Fitting a Nanobody to the Strand and Helices of a Plasmid Stabilization Protein

The surface at issue is an exposed strand and the helices beside it, on a plasmid stabilization protein from Actinomycetes. Proteins with this name often belong to toxin-antitoxin systems. The binder is a nanobody, a single antibody domain that reaches its target mainly through three loops, CDR1, CDR2 and CDR3. Residues are numbered sequentially along each chain as shown, not by an antibody scheme. Every structure here is predicted, and each verdict on binding is computed from those predictions; nothing was measured.

Target sequence: MTYKVEIARRAAKVVTSLDKPVRRRVLAAIEALADDPRPPGCKKLAGADNAWRVRAAKDYRIVYEIHDQVLLVTVIDVGHRREIYR

Starting nanobody: QVQLVESGGGSVQAGGSLRLSCAASGNTLTLLAMGWFRQGPGKEREGVASIFPLDGRTYYTDSVKGRFTISQDNAKNTIYLQMNSLKPEDTAMYFCAGSQVWFRGGLAVEKYQYWGRGTQVTVSS

This is the structural model for those sequences.
């Protein structure tokens, strides 16, 4: 079962600012969410209605929503672990 | 809303070259894929080439590999199709398309939500 993946403008801006090796790993992790939106190591974020996060590259996190009824993952944020948990 | 405007079409003799341009405007969602599609007389619309701006991946249909090159402006919002060694079978209406979804593969028509009006390319023998 394959999900569609959308990337919000804020997250896309962060991706374009990453060094190429980090960007590649972040995009690979985003792409993997299409096949499995709940991979090992994902966490549902407390206090948010529909926000999940996975790790990508050493210090980066991908925050996303899962919409099972329409088979959609929306990546809403990408950031360094110190920034994304503010 | 995203609007796509193609330019650069025209008539050329076989062996010639053309460069198509597609400018995207609008601002509500990120285009994660852009591409060129074509439709010849009595044929289905088919994918020609696509690019994923975030990582620069490109895809080409087999019949244009080595002859066509898709590229993007570093400032974004514009893609190009350089068409070299043109053949009569390349004659078609060429459409620019955009997708707001990130997907594997690059030429599936159903993955693209935004379409330009098209620009005609005619290659004569």
């Amino acid at each position: 079962m394959t999900y569609k993946v959308e990337i919000a403008r804020r997250a896309a801006k962060v991706v374009t600012s990453l060094d190429k090796p980090v960007r590649r790993r972040v995009l690979a992790a985003i792409e993997a969410l299409a096949d499995d939106p709940r991979p090992p190591g994902c966490k549902k974020l407390a206090g948010a209605d529909n926000a999940w996060r996975v790790r990508a590259a050493k210090d980066y996190r991908i925050v996303y929503e899962i919409h099972d009824q329409v088979l959609l993952v929306t990546v809403i944020d990408v950031g360094h672990r110190r920034e994304i948990y503010r | 809303q995203v609007q796509l405007v193609e330019s650069g079409g025209g008539s050329v003799q076989a062996g010639g070259s053309l460069r198509l341009s597609c400018a995207a405007s609008g601002n509500t969602l990120t285009l994660l894929a852009m591409g060129w599609f074509r439709q010849g007389p009595g044929k289905e619309r088919e994918g020609v080439a696509s690019i994923f701006p975030l990582d620069g991946r490109t895809y080409y249909t087999d019949s244009v590999k080595g002859r066509f090159t898709i590229s993007q402006d570093n400032a974004k919002n514009t893609i190009y199709l350089q068409m070299n060694s043109l053949k009569p079978e390349d004659t078609a209406m060429y459409f620019c398309a955009g997708s707001q979804v990130w997907f594997r593969g690059g030429l599936a028509v159903e993955k693209y939500q935004y379409w330009g009006r098209g620009t005609q390319v005619t290659v004569s023998s």

The target offers three kinds of chemistry close together. Its strand carries Lys4, Val5, Glu6 and Ile7. Its helices supply a greasy stretch that includes Ala12, Val15 and Leu27. Around these lie charged residues: basic Arg9, Lys13 and Arg23, and acidic Glu31 and Asp35.

In the starting model, CDR1 of the nanobody set Thr30 against target Ala12 and Leu32 against target Ile7. In CDR2, Leu54 and Asp55 lay on target Leu27, while Arg57 formed a salt bridge with target Glu31. In CDR3, Val101 rested on target Lys4, and Arg104 formed a salt bridge with target Asp35. Trp102, also in CDR3, paired backbone to backbone with target Val5 and covered Val5, Leu27 and Glu31 with its side chain. Each mutant below was compared with the running best, which at first was this starting design.

1. The first mutant carried one swap in CDR3, Arg104 to Tyr. The arginine had held a salt bridge with target Asp35. The swap was predicted to impair binding severely, and the running best stayed as it was. The model no longer placed the nanobody with any confidence, so no new contacts can be read for Tyr104. A likely reason is charge: tyrosine can be polar, but it has no positive charge to offer an aspartate.

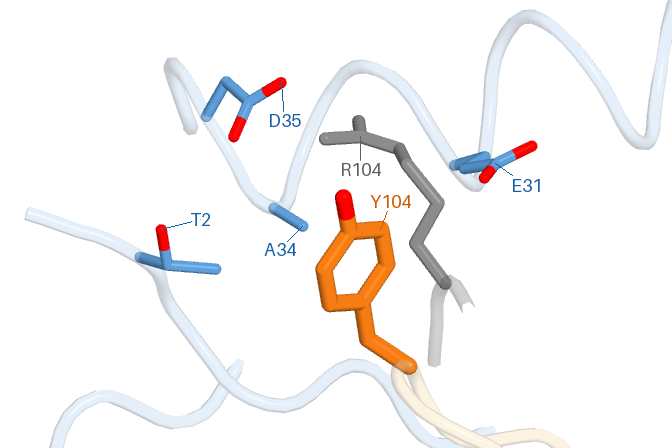
Arg104 to Tyr, with the old side chain in gray, the new one in orange and target residues Thr2, Glu31, Ala34 and Asp35 in blue. The close-ups each come from a single predicted structure, whose polar contacts are dashed; some don't hold up in repeat predictions, and the text doesn't count them.

2. Two swaps came together here: Asn27 to Glu in CDR1 and Arg104 to Lys in CDR3. Asn27 had made only a glancing approach to target Arg9, while Arg104 held its salt bridge with target Asp35. The modelled interface came out level with the running best, which was kept. Glu27 now formed a salt bridge with target Arg9, and Lys104 kept the one with Asp35 while also lying against Glu31. Lysine probably served because it preserves the positive charge, though the pair cannot show what either swap did alone.

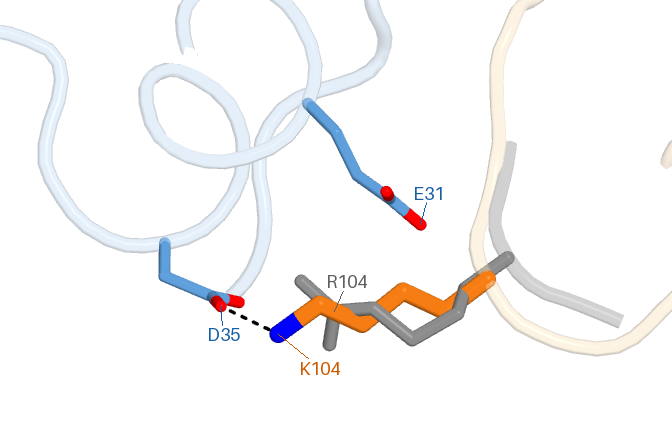
Arg104 to Lys, beside target residues Glu31 and Asp35.

3. In CDR2, Leu54 to Gln was the only swap. The leucine had sat on target Leu27, one greasy side chain against another. The mutant was expected to hurt binding badly, and the running best was retained. The prediction gave no dependable placement for the nanobody, leaving the contacts of Gln54 unknown. Glutamine is about as long as leucine but polar, so a poorer match to a greasy neighbor is the likely cause.

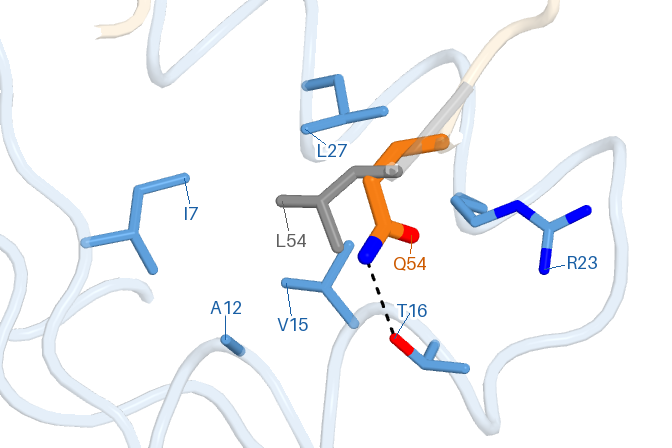
Leu54 to Gln, shown with target residues Ile7, Ala12, Val15, Thr16, Arg23 and Leu27.

4. Next came Gln100 to Leu in CDR3. Gln100 had hovered near target Val5 and Glu6 without settling firmly on either. The modelled interface was essentially unchanged, and the swap was not carried forward. Leu100 kept the same loose approach to the same two residues. With so little contact before or after, the exchange of a polar side chain for a greasy one probably had little to act on.

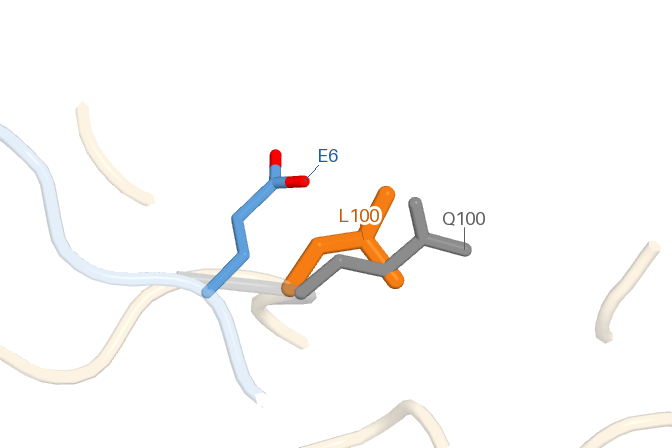
Gln100 to Leu, near target residue Glu6.

5. This mutant paired Leu32 to Gly in CDR1 with Arg104 to Leu in CDR3. Leu32 had covered target Ile7, and Arg104 had bridged to target Asp35. Together the swaps were predicted to impair binding severely, so neither was kept. The nanobody's position on the target became uncertain, and new contacts cannot be assigned. Glycine has no side chain to cover Ile7 and leucine has no charge for Asp35; either loss could have contributed, and the pair does not separate them.

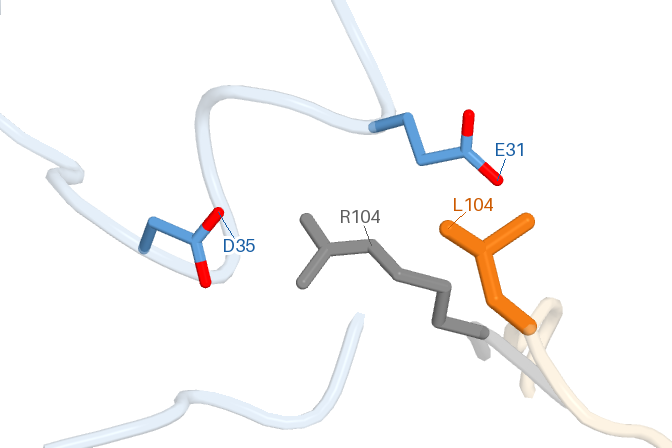
Arg104 to Leu, with the mutant laid onto the earlier design's pose, beside target residues Glu31 and Asp35.

6. Leu54 to Tyr in CDR2 was combined with Lys111 to Glu in CDR3. Leu54 had touched target Leu27, while Lys111 had no steady contact with the target. The modelled interface improved plainly, and both swaps were carried forward in a new running best. Tyr54 reached across target Val15, Thr16 and Leu27, and Glu111 lay on target Lys4 and formed a salt bridge with it. Elsewhere, Thr30 now touched target Ile7 and Arg9, and Trp102 reached Ala34. A broader aromatic surface and a new pairing of opposite charges both suit the site, but their shares in the gain are not known.

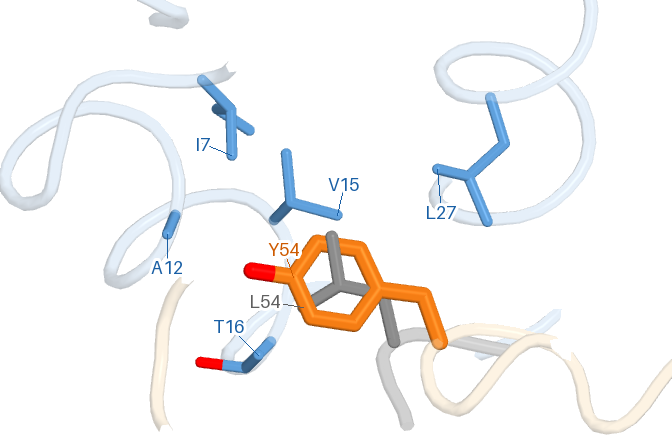
Leu54 to Tyr, with target residues Ile7, Ala12, Val15, Thr16 and Leu27.

7. From that design, Tyr54 was changed to His and Trp102 to Tyr. Tyr54 had covered target Val15, Thr16 and Leu27; Trp102 had paired with the backbone of Val5 and lain on Val5, Glu31 and Ala34. The double mutant was predicted to impair binding, and the running best stood. His54 kept Val15 and Leu27 and gained a hydrogen bond from its backbone to target Arg23. Tyr102 kept the backbone pairing but, of the side-chain contacts, only Glu31. Both new side chains are smaller aromatics, so lost coverage is a reasonable suspicion, with the blame unassigned.

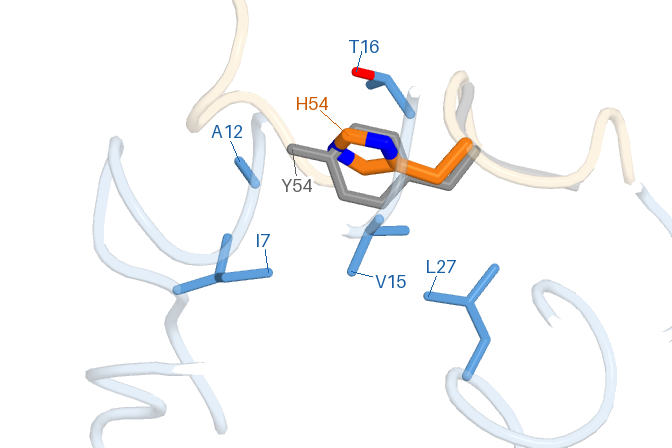
Tyr54 to His, with target residues Ile7, Ala12, Val15, Thr16 and Leu27.

8. A single swap in CDR3 followed, Glu110 to Gly. Glu110 had made no steady contact with the target. The modelled interface improved by a large margin, and Gly110 was carried forward. The glycine did not touch the target either. Elsewhere, CDR1 residue Leu29 now lay on target Arg9, while Arg104 lost a salt bridge with Glu31 but kept its partner Asp35. These modest changes do not account for so large a gain; any benefit from glycine's flexibility within the loop remains a guess.

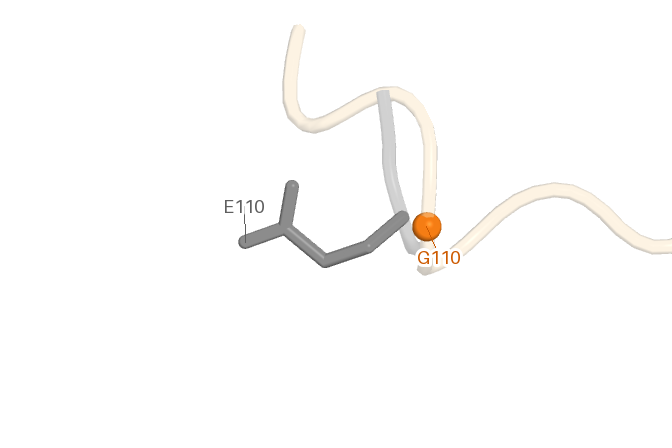
Glu110 to Gly, at a position with no target residue close enough to draw.

9. Two loops changed at once in this mutant: Thr30 to Asp in CDR1 and Tyr54 to Trp in CDR2. Thr30 had touched target Ile7 and Arg9, and Tyr54 had covered Val15, Thr16 and Leu27. The modelled interface deteriorated sharply, and neither swap was kept. Trp54 in fact spread further, adding Ile7 and Ala12, and its backbone bonded to Arg23. Asp30, however, had no steady contact, and both Asn27 and Leu29 lost their hold on Arg9. More contact at position 54 did not rescue the mutant, and the two swaps cannot be judged separately.

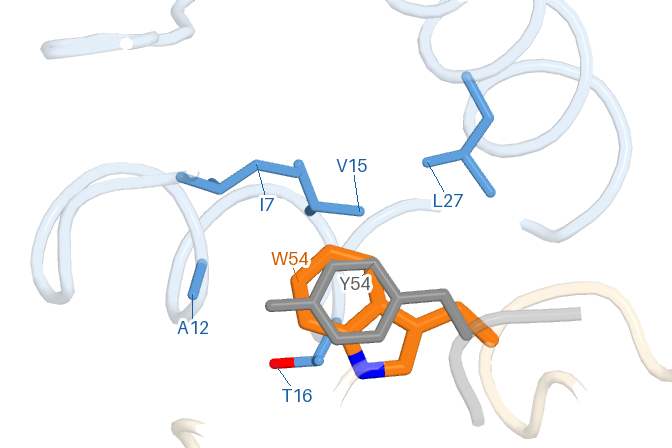
Tyr54 to Trp, with target residues Ile7, Ala12, Val15, Thr16 and Leu27.

10. Ala108 to Ser tested a CDR3 residue that had no steady target contact. The change was small, a hydroxyl added to a short side chain, yet it was predicted to impair binding severely. The running best was left alone. Ser108 made no steady contact of its own, but Leu29 no longer touched target Ala12 and Glu111 no longer lay on target Lys4. Those losses seem too slight to explain the size of the fall, and its cause stays open.

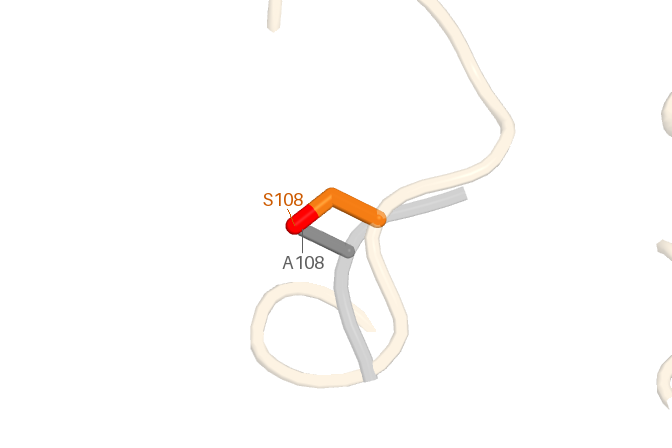
Ala108 to Ser, at a position with no target residue close enough to draw.

11. The next swap was Thr30 to Trp in CDR1. Thr30, a small side chain, had been resting on target Ile7 and Arg9. The mutant was expected to hurt binding badly, and threonine was retained. No trustworthy placement of the nanobody emerged, so it is unknown what Trp30 would touch. Size is the likeliest problem, since tryptophan is far bulkier than the threonine that had fitted there.

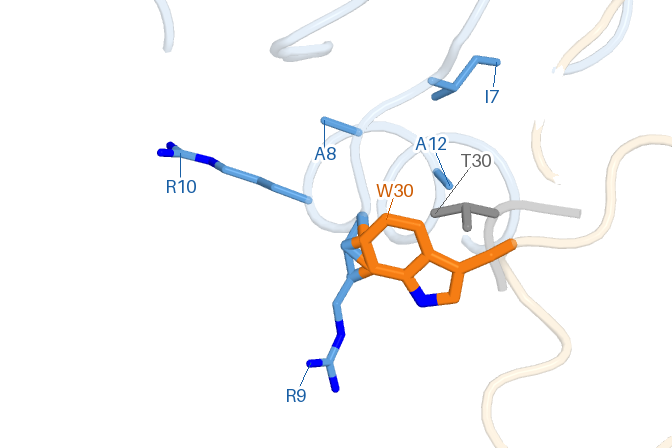
Thr30 to Trp, with target residues Ile7, Ala8, Arg9, Arg10 and Ala12.

12. Here Leu29 to Tyr in CDR1 was joined by Arg104 to His in CDR3. Leu29 had lain across target Arg9, Ala12, Lys13 and Thr16, and Arg104 had held its salt bridge with Asp35. The pair was predicted to impair binding severely, and both swaps were dropped. The model lost its certainty about where the nanobody sits, which hides any new contacts. Histidine is usually uncharged near neutral pH, so a weakened charge pairing may have played a part, alongside whatever tyrosine did at position 29.

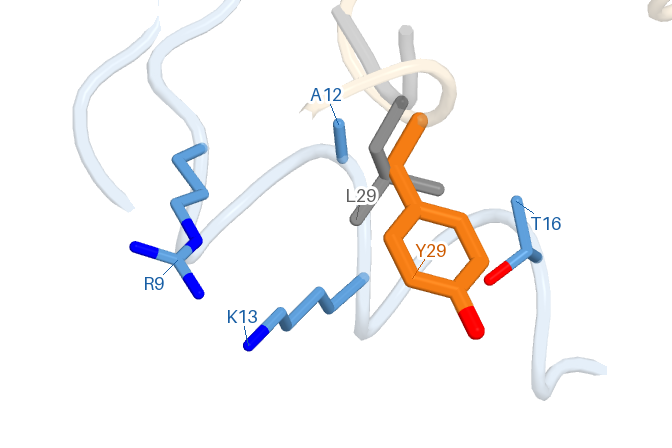
Leu29 to Tyr, with target residues Arg9, Ala12, Lys13 and Thr16.

13. Ala33 to Tyr placed a large aromatic side chain in CDR1, where the alanine had made no steady contact with the target. The modelled interface improved plainly, and Tyr33 joined the running best. It still made no steady contact with the target. Its effect is therefore presumably indirect, perhaps through the nanobody's own loops, but the contacts do not show how.

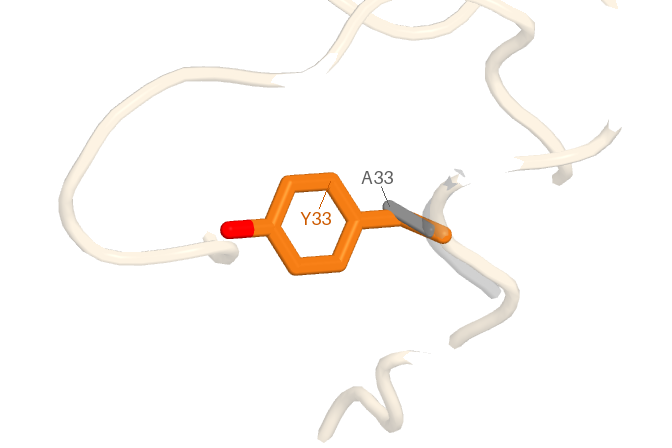
Ala33 to Tyr, at a position with no target residue close enough to draw.

14. Leu29 to Asp was then tried alone. The leucine had covered target Arg9, Ala12, Lys13 and Thr16, a patch that is part greasy and part basic. One might argue for an acid beside two basic residues, but the modelled interface deteriorated sharply, and leucine was kept. Asp29 came only loosely near Arg9, Ala12 and Lys13, and formed no salt bridge. The probable reason is that a shorter, charged side chain cannot replace leucine's greasy cover.

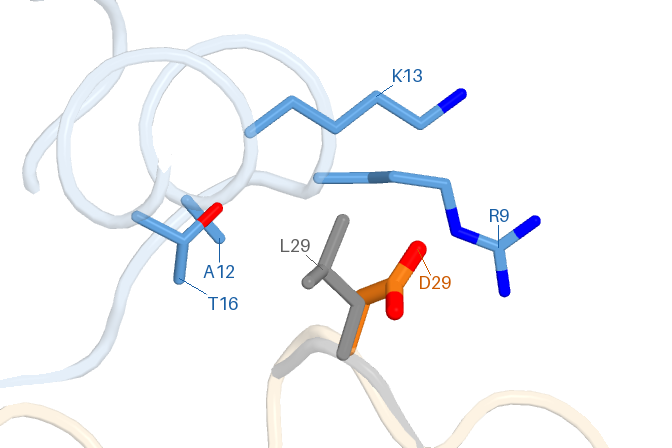
Leu29 to Asp, with target residues Arg9, Ala12, Lys13 and Thr16.

15. Phe103 to His changed a CDR3 residue that had only grazed target Lys4. It was predicted to impair binding severely, and phenylalanine stayed. His103 had no steady target contact. Its neighbor Trp102 moved its packing, gaining Leu27 and Ile30 but losing Ala34, and Glu111 no longer lay on Lys4. Phe103 touched the target so little that its role may be to support the loop, an inference the contacts cannot confirm.

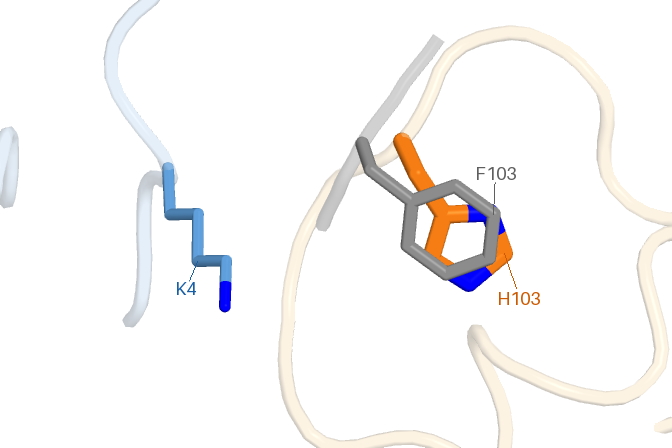
Phe103 to His, near target residue Lys4.

16. Leu32 to Arg in CDR1 and Trp102 to Met in CDR3 were swapped together. Leu32 had rested on target Glu6 and Ile7. Trp102 had paired with the backbone of Val5 and covered Val5, Glu31 and Ala34. The modelled interface deteriorated sharply, and neither swap survived. With the nanobody no longer placed reliably, the new contacts are unknown. Arginine puts a charge where a greasy side chain had met Ile7, and methionine lacks tryptophan's broad aromatic face; the fall may owe something to either.

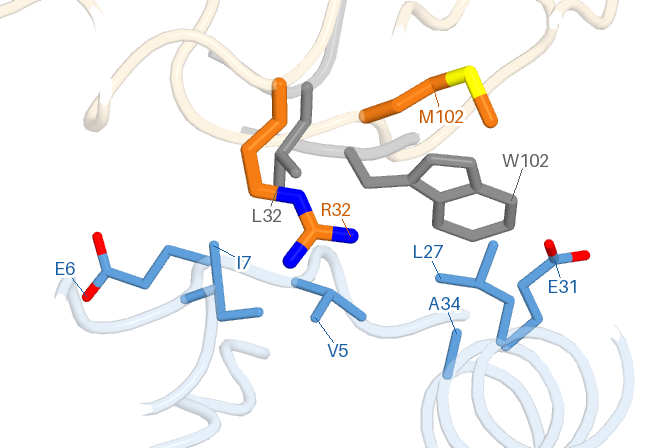
Trp102 to Met and Leu32 to Arg, with the mutant laid onto the earlier design's pose, beside target residues Val5, Glu6, Ile7, Leu27, Glu31 and Ala34.

17. In CDR1, Asn27 to Leu replaced a polar residue that had formed a hydrogen bond with target Arg9. The swap was predicted to impair binding severely, and asparagine was kept. Leu27 only skimmed Arg9, and the whole nanobody shifted on the target. Leu29 gave up Arg9, Ala12 and Lys13, while its neighbor Leu31 moved onto Ala12. The likely starting point is polarity, since leucine's side chain cannot form a hydrogen bond with Arg9.

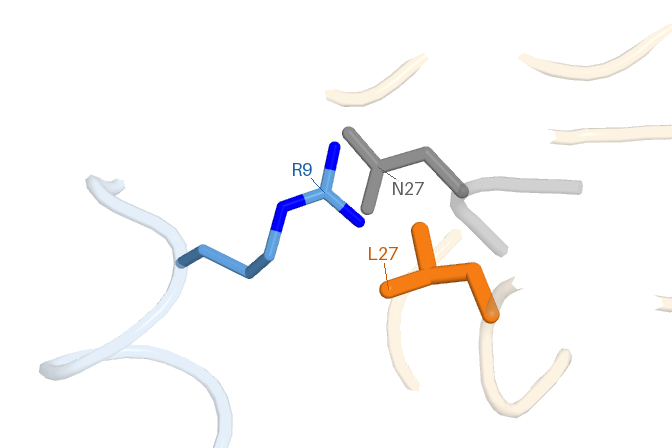
Asn27 to Leu, beside target residue Arg9.

18. Leu29 to Ile exchanged one greasy side chain for another of the same size but different branching. Leu29 had covered target Arg9, Ala12, Lys13 and Thr16. The modelled interface held level, and leucine remained in the running best. Ile29 kept Arg9, Ala12 and Lys13 and let go only of Thr16. Similar size and greasiness probably explain the tolerance.

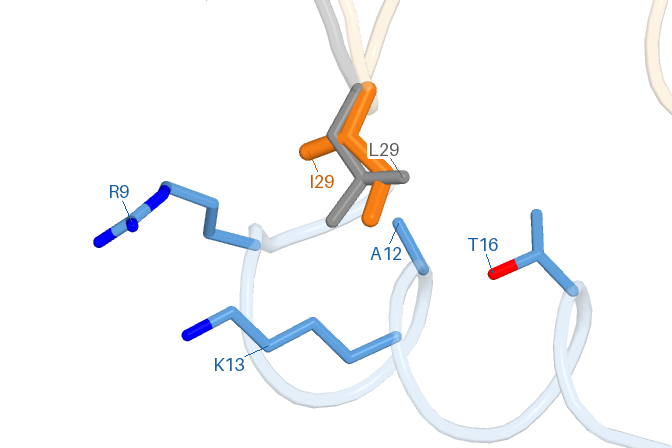
Leu29 to Ile, with target residues Arg9, Ala12, Lys13 and Thr16.

19. Tyr54 to Leu restored the original CDR2 residue within the improved design. Tyr54 had by now covered target Ile7, Val15, Thr16 and Leu27, with its backbone bonded to Arg23. The swap was predicted to impair binding, and tyrosine was kept. Leu54 retained the backbone bond and Leu27 but lost the other three residues, and Thr30 lost Ile7. Leucine is greasy enough for the site, but it probably offers too little surface to span it.

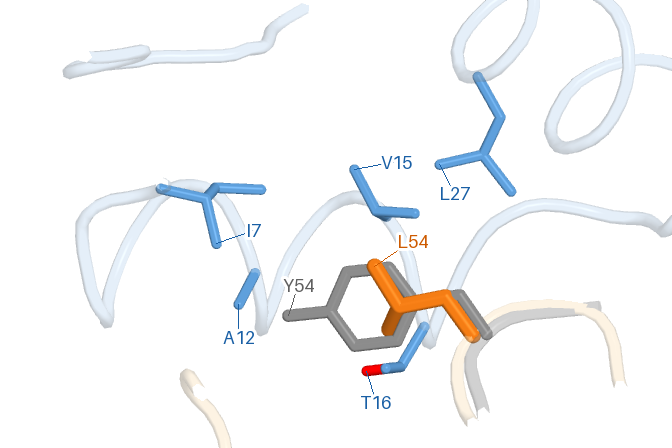
Tyr54 to Leu, with target residues Ile7, Ala12, Val15, Thr16 and Leu27.

The overall best was therefore the mutant that added Tyr33 to the earlier swaps Tyr54, Glu111 and Gly110. Its modelled interface is far better than that of the starting design, and its predicted placement is confident.

Final nanobody: QVQLVESGGGSVQAGGSLRLSCAASGNTLTLLYMGWFRQGPGKEREGVASIFPYDGRTYYTDSVKGRFTISQDNAKNTIYLQMNSLKPEDTAMYFCAGSQVWFRGGLAVGEYQYWGRGTQVTVSS

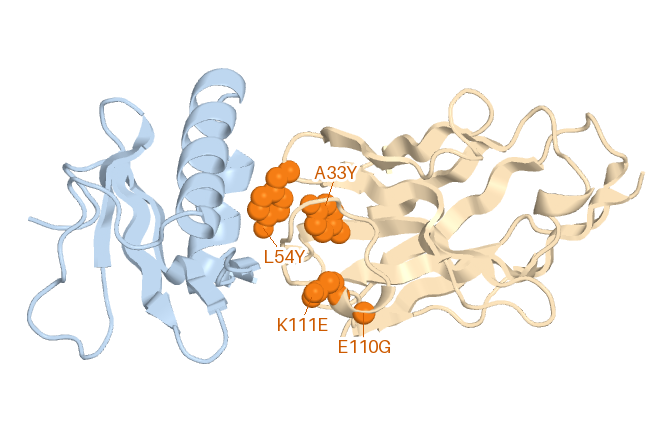
The whole final complex, with the target in pale blue, the nanobody in pale orange and the side chains that differ from the start as orange spheres.

What this target wants from a binder, as far as the predictions go, is greasy cover in the middle and well-matched charge around it. At position 54 they favor a broad aromatic: tyrosine spans target Ile7, Val15, Thr16 and Leu27, where leucine covers less and glutamine fared badly. Histidine and tryptophan were tried there only alongside other swaps, so their own merits are unsettled. Position 29 favors a greasy, branched side chain, leucine or isoleucine, over target Arg9, Ala12 and Lys13, and disfavors aspartate.

Position 104 favors a positive charge facing target Asp35. Arginine serves, lysine held level in a paired mutant, and tyrosine alone fared badly. Position 111 can offer a negative charge to target Lys4, though glutamate's own share of the gain was never isolated. Position 27 favors a polar side chain near target Arg9: asparagine does well, glutamate was tolerated in a pair, and leucine was not tolerated. Position 30 favors the small threonine over bulky tryptophan.

Leu32 and Trp102 look important, since they cover the target strand and Trp102 also pairs with the backbone of Val5. Their replacements always came in pairs, however, so keeping them is prudent rather than proven. Arg57, which bridges to target Glu31, was never varied.

Finally, residues that hardly touch the target still matter. Gly110 and Tyr33 brought predicted gains without steady contacts, while changing Ala108 or Phe103 brought large predicted losses. By contrast, position 100 accepted leucine with no real change. The predictions favor leaving Ala108 and Phe103 alone, and they caution against judging a swap only by what it touches.